The target is a transmembrane protein from Chromatiaceae.

Target sequence: MPETGARRRTFALHWNRPHWPWLERFWLGTRHRLTNAAILLLVLTLCYGVWPYGTLWRLEHAVLAGDQATVAALVDLDAVRDEIARRLDKDQDSLITAVSDAFIDWLEAGLRQHGVDVLQRLVTLDWVREQFLLIPTLQGPGLWASISEIFFSAPDDLRVRIERAPLAPPLNLRLQLEGLAWRVTLIHD

Starting design, a 65-residue minibinder: LYELFKLFLLFLYKQLEKMKKRLQEYQKQGEDDEWTYEMKKGVNFYETIFKINFSIFKIYIKIID

In silico complex, binder last:
């Protein structure tokens, strides 16, 4: 009965054929799901990366249109003022380390009080607009032509350096993700 | 499909290379204030993102084979 033995092996091969196509279909379905998940993750990552660039476009248009409400929404003015105050305090600490204790106390008290009042009067939405209006390409090809550097320093922190007119130093911006919106939290130079 | 992944990795590499070049220029000029510090953080961030995505890409290629 060698025919029976050969047919059993043939039947086993034929029997495996129905199971083989069935297993292949399950495997192919799993690979499609993994591929779709990878594509979705890549698309979401790219969307996240361009998200703060949209904020810059809104800010550019708001400055050009004189839309102070949109500028107020895109710029965290209190954070900008706090960072300027912190920088002033850091510079004074550098100068003060060689001076007497009484003088240091007087400077810190005076700066703390006058620094807050001065910053609220000088650092305004109009001041913010003035910093951007010094950008020579703003009315022509746009803000993007004057950007010299743009990069993420952290997942929630975008740094932008914008070249301005030859008489003005470059404008350095920090955009931070605050809640569900990117906002400008640092403006200097 | 995986071509998009390759383009993303190439973009990260080019961005990283550009940032390293600019950082060397700033350090050579002696400008190492807050901007240089933040750029160093950015280089580390992009290196981390590139390494993670490159590892995922290698694993993904093995799975689809």
């Amino acid at each position: 009965m060698p025919e029976t033995g050969a047919r059993r092996r043939t039947f086993a091969l034929h029997w495996n054929r129905p199971h083989w196509p069935w297993l292949e279909r399950f495997w192919l379905g799993t690979r499609h799901r993994l591929t779709n998940a990878a594509i979705l993750l890549l698309v979401l990552t790219l969307c996240y990366g361009v998200w703060p660039y949209g904020t810059l476009w809104r800010l550019e248009h708001a400055v050009l249109a004189g839309d102070q409400a949109t500028v107020a929404a895109l710029v965290d003015l209190d954070a900008v003022r706090d960072e300027i105050a912190r920088r002033l305090d850091k510079d004074q600490d550098s100068l003060i380390t060689a001076v007497s204790d009484a003088f240091i106390d007087w400077l810190e008290a005076g700066l703390r009080q006058h620094g807050v009042d001065v910053l609220q009067r000088l650092v305004t939405l109009d001041w913010v607009r003035e910093q951007f209006l010094l950008i020579p390409t703003l009315q022509g090809p746009g803000l993007w032509a004057s950007i010299s550097e743009i990069f993420f320093s952290a997942p929630d922190d975008l740094r932008v350096r914008i070249e301005r007119a030859p008489l003005a130093p470059p404008l350095n911006l920090r955009l931070q993700l605050e809640g569900l919106a990117w906002r400008v939290t640092l403006i200097h130079d | 499909l995986y071509e998009l992944f390759k383009l993303f990795l190439l973009f990260l590499y080019k961005q990283l290379e550009k940032m390293k070049k600019r950082l060397q220029e700033y350090q050579k000029q002696g400008e190492d204030d807050e901007w240089t510090y933040e750029m160093k953080k950015g280089v580390n961030f992009y290196e981390t993102i590139f390494k993670i995505n490159f590892s995922i890409f290698k694993i993904y290629i093995k799975i689809i084979d």

Every structure and every outcome described here is a computed prediction of how the two chains meet, and none of it has been measured in a laboratory.

## Variant 1: G42I

The starting design is the first current lead. This variant replaces Gly42, in the binder's second helix, with isoleucine, and it is predicted to be severely damaging, ranking far below the lead. Gly42 makes only slight contact with the target's Phe151, Phe152 and Ser153, a strand segment that the helix passes closely. The isoleucine side chain cannot be placed with confidence in the model. A likely reason is size: glycine has no side chain, and a bulky one may not fit so near the strand. The lead is unchanged.

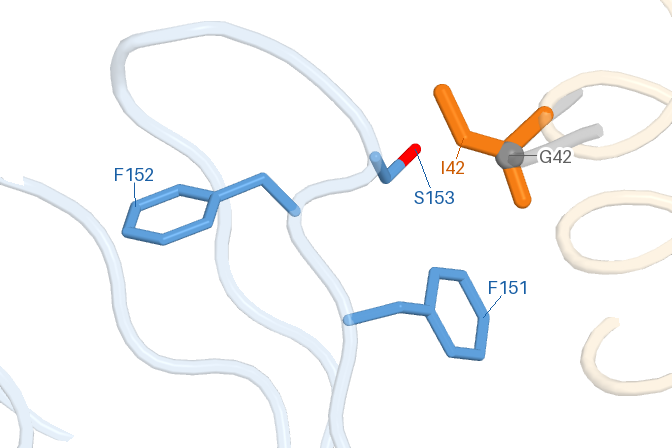
G42I near the target's Phe151, Phe152 and Ser153, with the old side chain in gray, the new one in orange and the target residues in blue. In every panel, a dashed line is a polar contact in that particular model; the text goes by what most predictions agree on, which may be fewer bonds.

## Variant 2: L4I, R22P, E34L and M39L

Two substitutions fall in the first helix (L4I, R22P) and two in the second (E34L, M39L). Together they are predicted to be tolerated, ranking level with the current lead. Leu4 rests against the target's Leu42, and isoleucine keeps only a trace of that contact. Arg22 forms a salt bridge with the target's Glu149, whereas proline merely lies against it. Glu34 gives up salt bridges with the target's Arg87 and Arg159, and its leucine replacement sits against His188 instead. At position 39, leucine keeps the contact with the target's Phe151 but loses the one with Glu149. New nonpolar contacts may offset the lost charge pairs, though the four effects cannot be separated. The lead stays as it was.

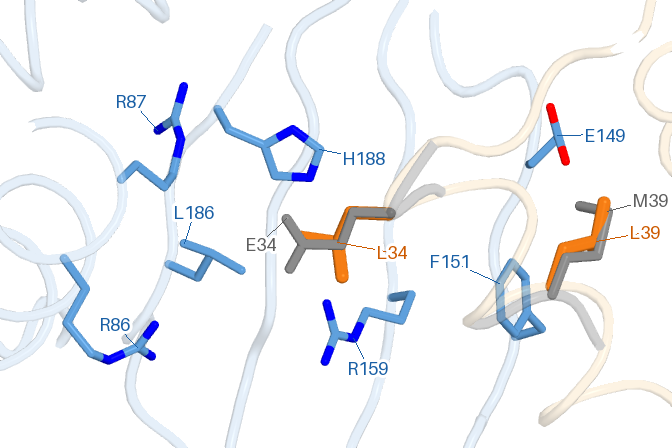
E34L and M39L beside the target's Arg86, Arg87, Glu149, Phe151, Arg159, Leu186 and His188.

## Variant 3: Y46F

This single substitution, in the second helix, removes one hydroxyl group. It is predicted to weaken binding, and the variant ranks lower than the current lead. The Tyr46 side chain hydrogen-bonds to the backbone of the target's Phe152 and also lies against that residue. Phenylalanine holds neither contact reliably, although it is also aromatic. The hydroxyl therefore seems to be what anchors the ring. Several contacts elsewhere disappear too, among them the hydrogen bond from the binder's Trp35 to the target's Glu149. Tyr46 is retained.

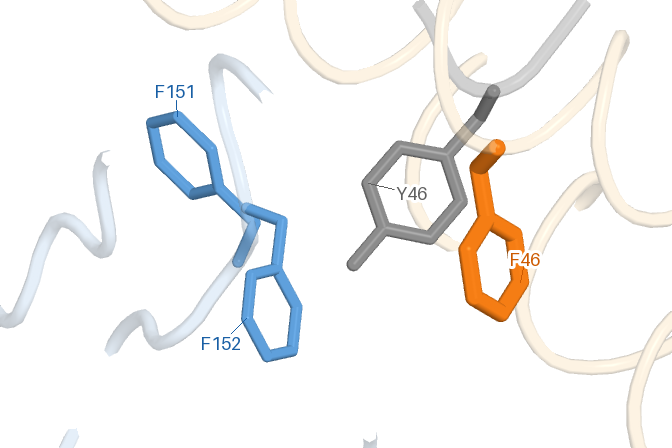
Y46F at the target's Phe151 and Phe152.

## Variant 4: L1M, E34F, E38Q and I64V

The substitutions here are L1M in the leading loop and E34F, E38Q and I64V in the second helix. The set ranks about even with the current lead. Met1 still reaches the target's Ile39 and adds Ala38. Phe34 exchanges the salt bridges of Glu34 for contact with the target's Leu186 and His188. Gln38 keeps a hydrogen bond to the target's Arg159 but loses the salt bridge, along with the uncomfortable proximity of Glu38 to the target's Asp157. Val64 preserves the hydrogen bond that the binder's backbone makes to the target's Arg31. Removing a charge at position 38 may cut both ways, since it ends an attraction and a repulsion at once. None of the four is carried forward.

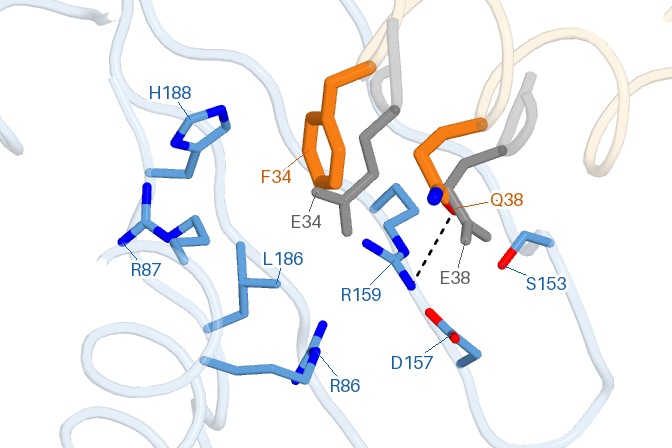
E38Q and E34F among the target's Arg86, Arg87, Ser153, Asp157, Arg159, Leu186 and His188.

## Variant 5: L4Y

Leu4, in the first helix, becomes tyrosine, and the predicted effect is neutral. Leucine rests against the target's Leu42, a nonpolar residue in a helix, while the larger and more polar tyrosine settles into no lasting contact. Because this is the only substitution, the result suggests that the contact between Leu4 and Leu42 contributes little to the predicted binding. The current lead keeps its leucine.

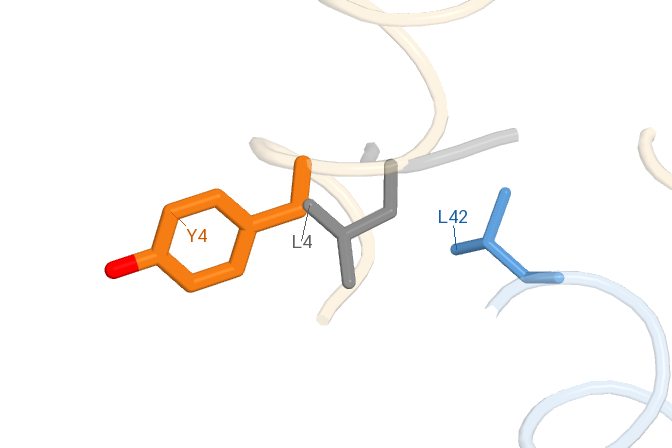
L4Y near the target's Leu42.

## Variant 6: L4F, Q15H, M19A and F45Y

Three first-helix substitutions (L4F, Q15H, M19A) are joined by F45Y in the second. The combination is a predicted loss, ranking below the current lead. Phe4 and His15 both retain only faint contact, and the hydrogen bond from the Gln15 side chain to the backbone of the target's Ile150 is gone. Ala19 no longer reaches the target's Phe151, which Met19 covers. Tyr45 keeps the contacts of Phe45 with the target's Phe152, Ala154 and Pro155 and adds a hydrogen bond to the target's Tyr48. Alanine is probably too short to replace methionine against an aromatic ring, but no single substitution can be held responsible. The lead does not change.

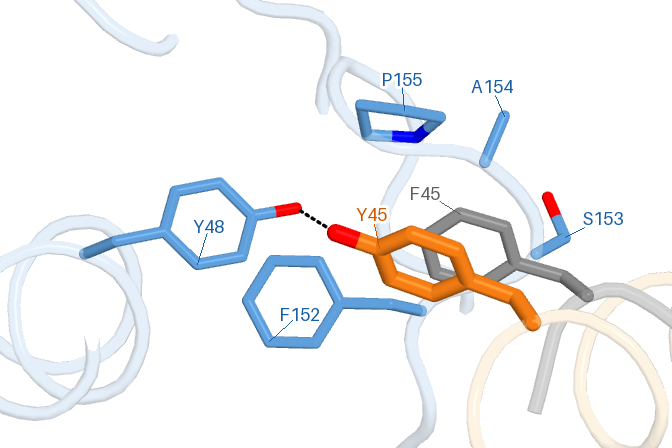
F45Y with the target's Tyr48, Phe152, Ser153, Ala154 and Pro155.

## Variant 7: Y26F, E34W, W35Y and Y46M

This variant combines Y26F in the first helix with E34W, W35Y and Y46M in the second. It is predicted to be heavily damaging and ranks far lower than the current lead. Tyr26 hydrogen-bonds to the target's Glu149 and Arg161, and phenylalanine keeps only its contact with Glu149. Trp34 gains a broad surface, touching the target's Arg159, Asn172, Leu186 and His188. Tyr35, smaller than tryptophan, loses the hydrogen bond to Glu149 and the contacts with Arg159 and Val160. Met46 has no lasting contact, in line with the loss seen for Y46F alone. Fewer polar anchors along the strands may explain the drop, but the shares of the other three substitutions remain unknown. All four are set aside.

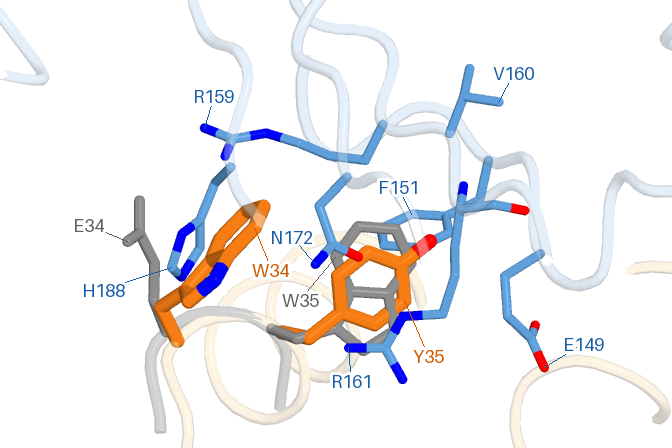
W35Y and E34W against the target's Glu149, Phe151, Arg159, Val160, Arg161, Asn172 and His188.

## Variant 8: G42Q

Position 42 changes again, this time from glycine to glutamine. The variant ranks far lower than the current lead. As with isoleucine, the new side chain has no reliable placement beside the target's Phe151, Phe152 and Ser153. Isoleucine is nonpolar and glutamine is polar, so their shared bulk is a likelier cause than their polarity. Gly42 remains in the lead.

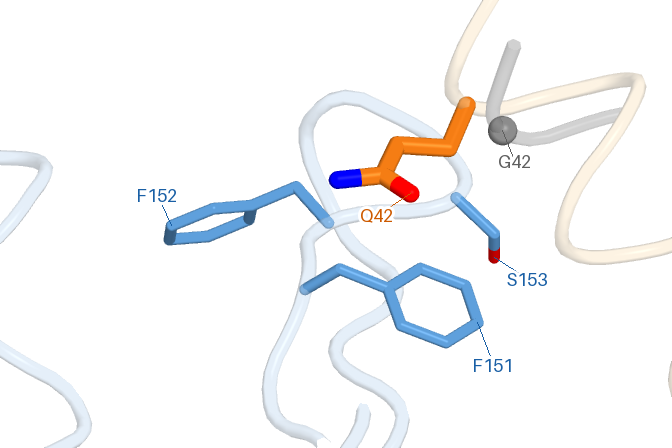
G42Q facing the target's Phe151, Phe152 and Ser153.

## Variant 9: R22Q

Arg22, in the first helix, is replaced by glutamine, a substitution predicted to be tolerated with no clear change in rank. Arginine forms a salt bridge with the target's Glu149, while the uncharged glutamine simply rests against the same residue. The charge pair therefore appears to add little to the prediction, perhaps because the contact itself survives. The current lead keeps Arg22.

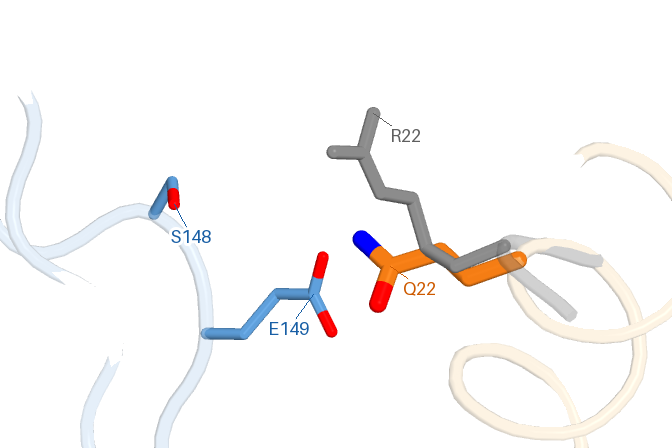
R22Q beside the target's Ser148 and Glu149.

## Variant 10: I64H

Ile64, near the end of the second helix, becomes histidine. The substitution is predicted to be advantageous: the variant ranks higher and becomes the current lead. At Ile64 the only contact is a hydrogen bond from the binder's backbone to the target's Arg31. With histidine that bond is replaced by one to the target's Thr35. Histidine's polar ring can pair with threonine's hydroxyl, which isoleucine's hydrocarbon side chain cannot do, and this may account for the gain. I64H is carried forward.

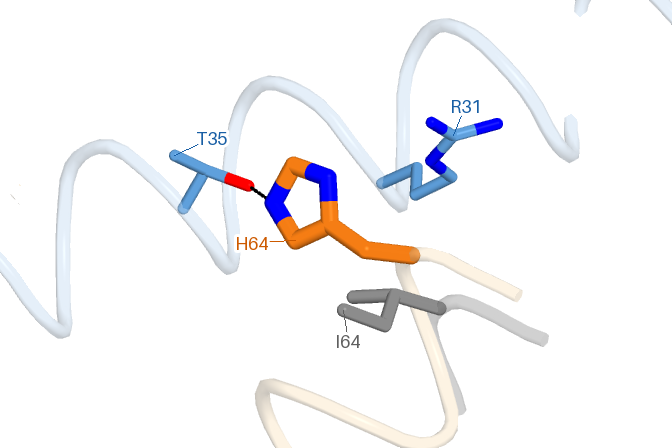
I64H near the target's Arg31 and Thr35.

## Variant 11: L4M, Y26E, E34D and W35Y

Built on the lead with His64, this variant adds L4M and Y26E in the first helix and E34D and W35Y in the second. The predicted loss is large. Met4 still lies against the target's Leu42. Glu26 gives up the contacts of Tyr26 with the target's Glu149 and only grazes Arg161. Asp34 pairs with the target's Lys90 in place of Arg87 and Arg159. Tyr35 keeps the hydrogen bond to Glu149 but loses contact with Arg159, Val160 and Asn172. An acid at position 26 probably suits the neighborhood of the target's acidic Glu149 poorly, although the individual contributions are not resolved. The lead with His64 stands.

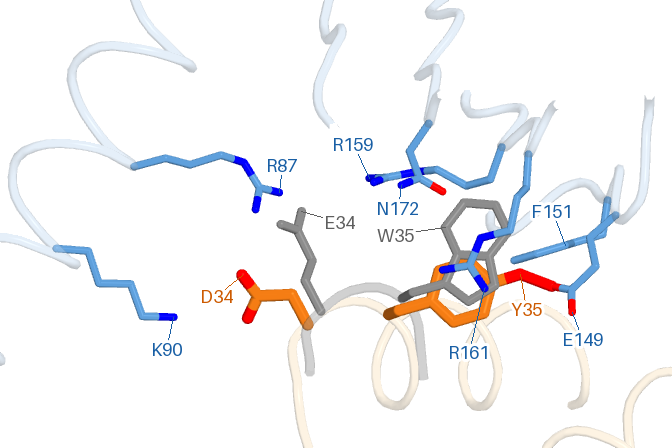
W35Y and E34D with the target's Arg87, Lys90, Glu149, Phe151, Arg159, Arg161 and Asn172.

## Variant 12: I63V

Ile63, in the second helix, is shortened to valine, and the variant ranks on a par with the current lead. Both residues lie against the target's Arg31 and Leu34, and in both cases the binder's backbone hydrogen-bonds to Arg31. The two side chains are similar in size and equally nonpolar, which fits the absence of any predicted change. Ile63 stays.

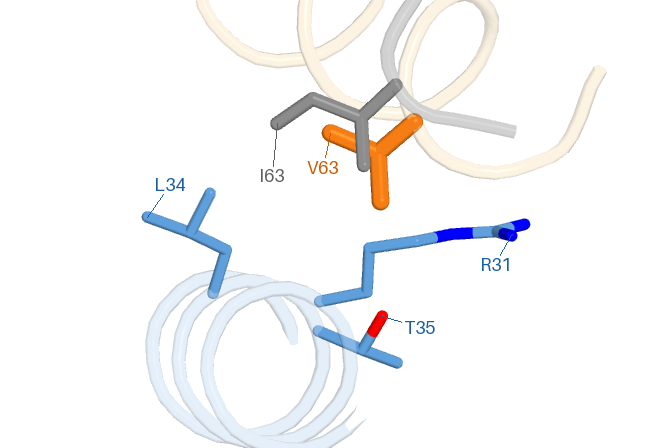
I63V at the target's Arg31, Leu34 and Thr35.

## Variant 13: F5L, Q15R, G42A and Y60F

First-helix substitutions F5L and Q15R are combined with G42A and Y60F in the second helix. The set is predicted to weaken binding and ranks below the current lead. Leu5 loses most of the contact that Phe5 has with the target's Leu42, and Phe60 most of what Tyr60 has with Thr35. Arg15 still hydrogen-bonds to the backbone of the target's Ile150. Ala42, unlike the larger side chains tried there, is placed against the target's Phe151 and Ser153. Smaller or less polar side chains may hold their neighbors less well, but the loss cannot be assigned to one position. Nothing is carried forward.

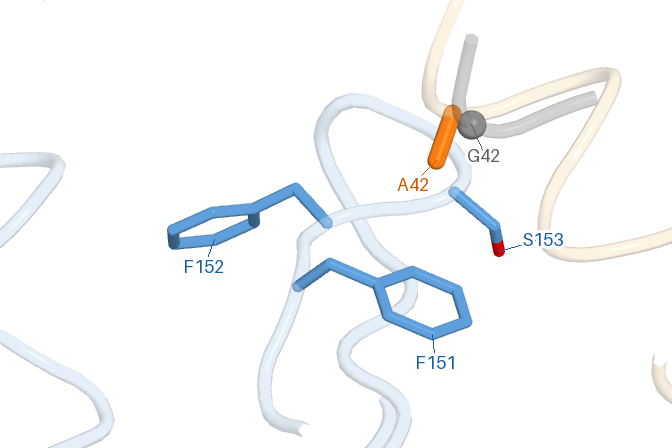
G42A beside the target's Phe151, Phe152 and Ser153.

## Variant 14: F5M, M39L, N53H and I59E

This variant carries F5M in the first helix and M39L, N53H and I59E in the second. It is a predicted gain, ranking higher than the current lead and replacing it. Met5 moves from the target's Leu42 to Ala38, and Leu39 keeps Phe151 while releasing Glu149. Asn53 has no lasting contact, but His53 lies against the target's Leu41, Leu42 and Thr45 and hydrogen-bonds to Thr45. Glu59 now rests against the target's Leu34, where Ile59 makes no lasting contact. Histidine can offer both a ring surface and a polar group to this mixed patch, a plausible source of the gain, though the four effects are not isolated. All four are carried forward with I64H.

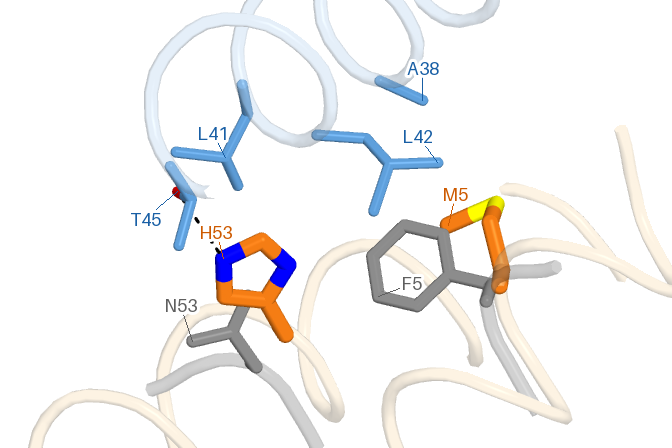
N53H and F5M along the target's Ala38, Leu41, Leu42 and Thr45.

## Variant 15: R22K, E34K, E38N and K41I

R22K lies in the first helix, and E34K, E38N and K41I in the second. Together they leave the predicted rank about where it was. Lys22 touches the target's Glu149 without the salt bridge. In the current lead, Glu34 pairs with the target's Arg86, Arg87 and Arg159, and Lys34 loses all three, as expected for a positive charge facing arginines. Asn38 keeps only contact with Arg159, while Ile41 gains contact with the target's Ser153. The contacts do not explain why so many lost charge pairs cost so little. The lead is kept.

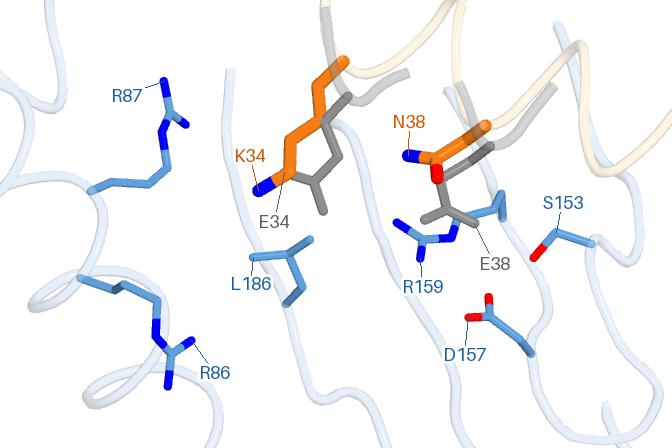
E38N and E34K near the target's Arg86, Arg87, Ser153, Asp157, Arg159 and Leu186.

## Variant 16: F8L, E34Q, W35Q and L39F

The substitutions are F8L in the first helix and E34Q, W35Q and L39F in the second. The variant ranks far below the current lead. Leu8 keeps the target's Leu42 and Thr45 but loses Leu46. Gln34 makes no lasting contact, and Phe39 touches both Glu149 and Phe151. The sharpest change is at position 35, where tryptophan spans the target's Glu149, Phe151, Arg159, Val160, Arg161 and Asn172, and glutamine only grazes Glu149. Losing that large aromatic surface is a reasonable explanation, but not an isolated one. The lead remains the design with His64 and the four substitutions of variant 14.

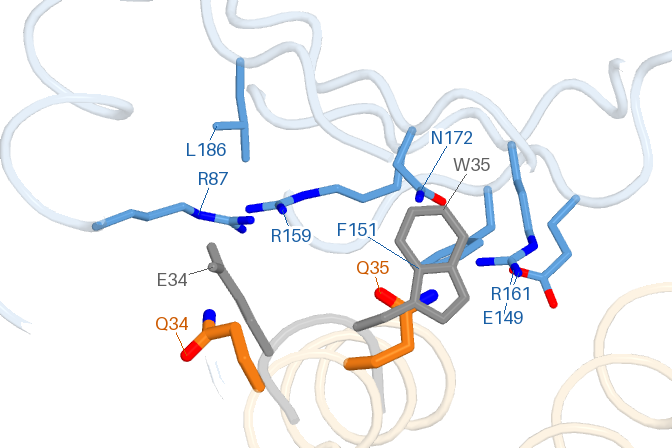
W35Q and E34Q with the target's Arg87, Glu149, Phe151, Arg159, Arg161, Asn172 and Leu186.

## The best design

The highest-ranked design overall carries F5M, M39L, N53H, I59E and I64H, and it is predicted to bind more strongly than the starting design.

Final design: LYELMKLFLLFLYKQLEKMKKRLQEYQKQGEDDEWTYELKKGVNFYETIFKIHFSIFKEYIKIHD

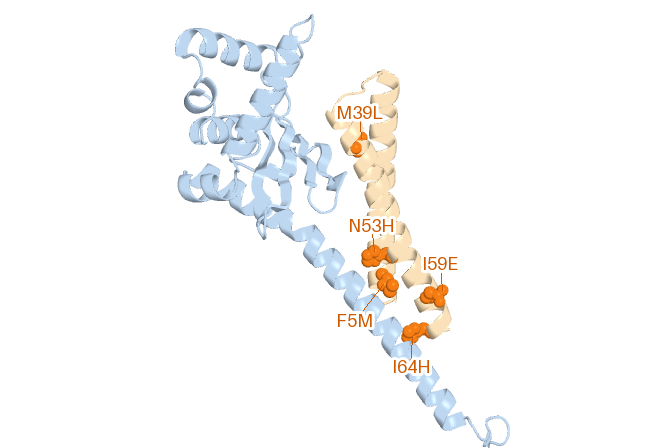
The whole final complex, with the target in pale blue, the binder in pale orange and the side chains that differ from the starting design as orange spheres.

## What this target wants from a binder

The predictions favor a binder whose second helix serves two surfaces: the target's strands around residues 149 to 161, and its helix from Arg31 to Leu46.

On the strand side, position 46 favors tyrosine, whose hydroxyl matters even when the ring is kept. Position 35 favors tryptophan. Every variant that replaces it ranks far lower, though always alongside other substitutions. Position 26 probably favors tyrosine, with the same reservation. Position 42 favors glycine: isoleucine and glutamine are each strongly disfavored alone, and alanine appears only within a weaker combination.

On the helix side, nonpolar side chains suit the stretch around Ala38, Leu42 and Leu46, while polar groups can help beside its threonines. Histidine at position 64 is favored on its own evidence. Its hydrogen bond to Thr35 is absent from the final model, however, where it lies against Arg31, so the reason for the gain is uncertain. Histidine at position 53 is promising but arrives with three other substitutions.

Some positions are forgiving. Position 4 tolerates tyrosine, position 22 glutamine and position 63 valine. Glu34 and Glu38 form salt bridges with the target's arginines, yet combinations that remove them can still hold their rank, so these charges look helpful rather than essential.

The predictions advise against bulk at position 42, against losing the hydroxyl at position 46 and, more tentatively, against shrinking Trp35 or placing an acid at position 26 near the target's Glu149.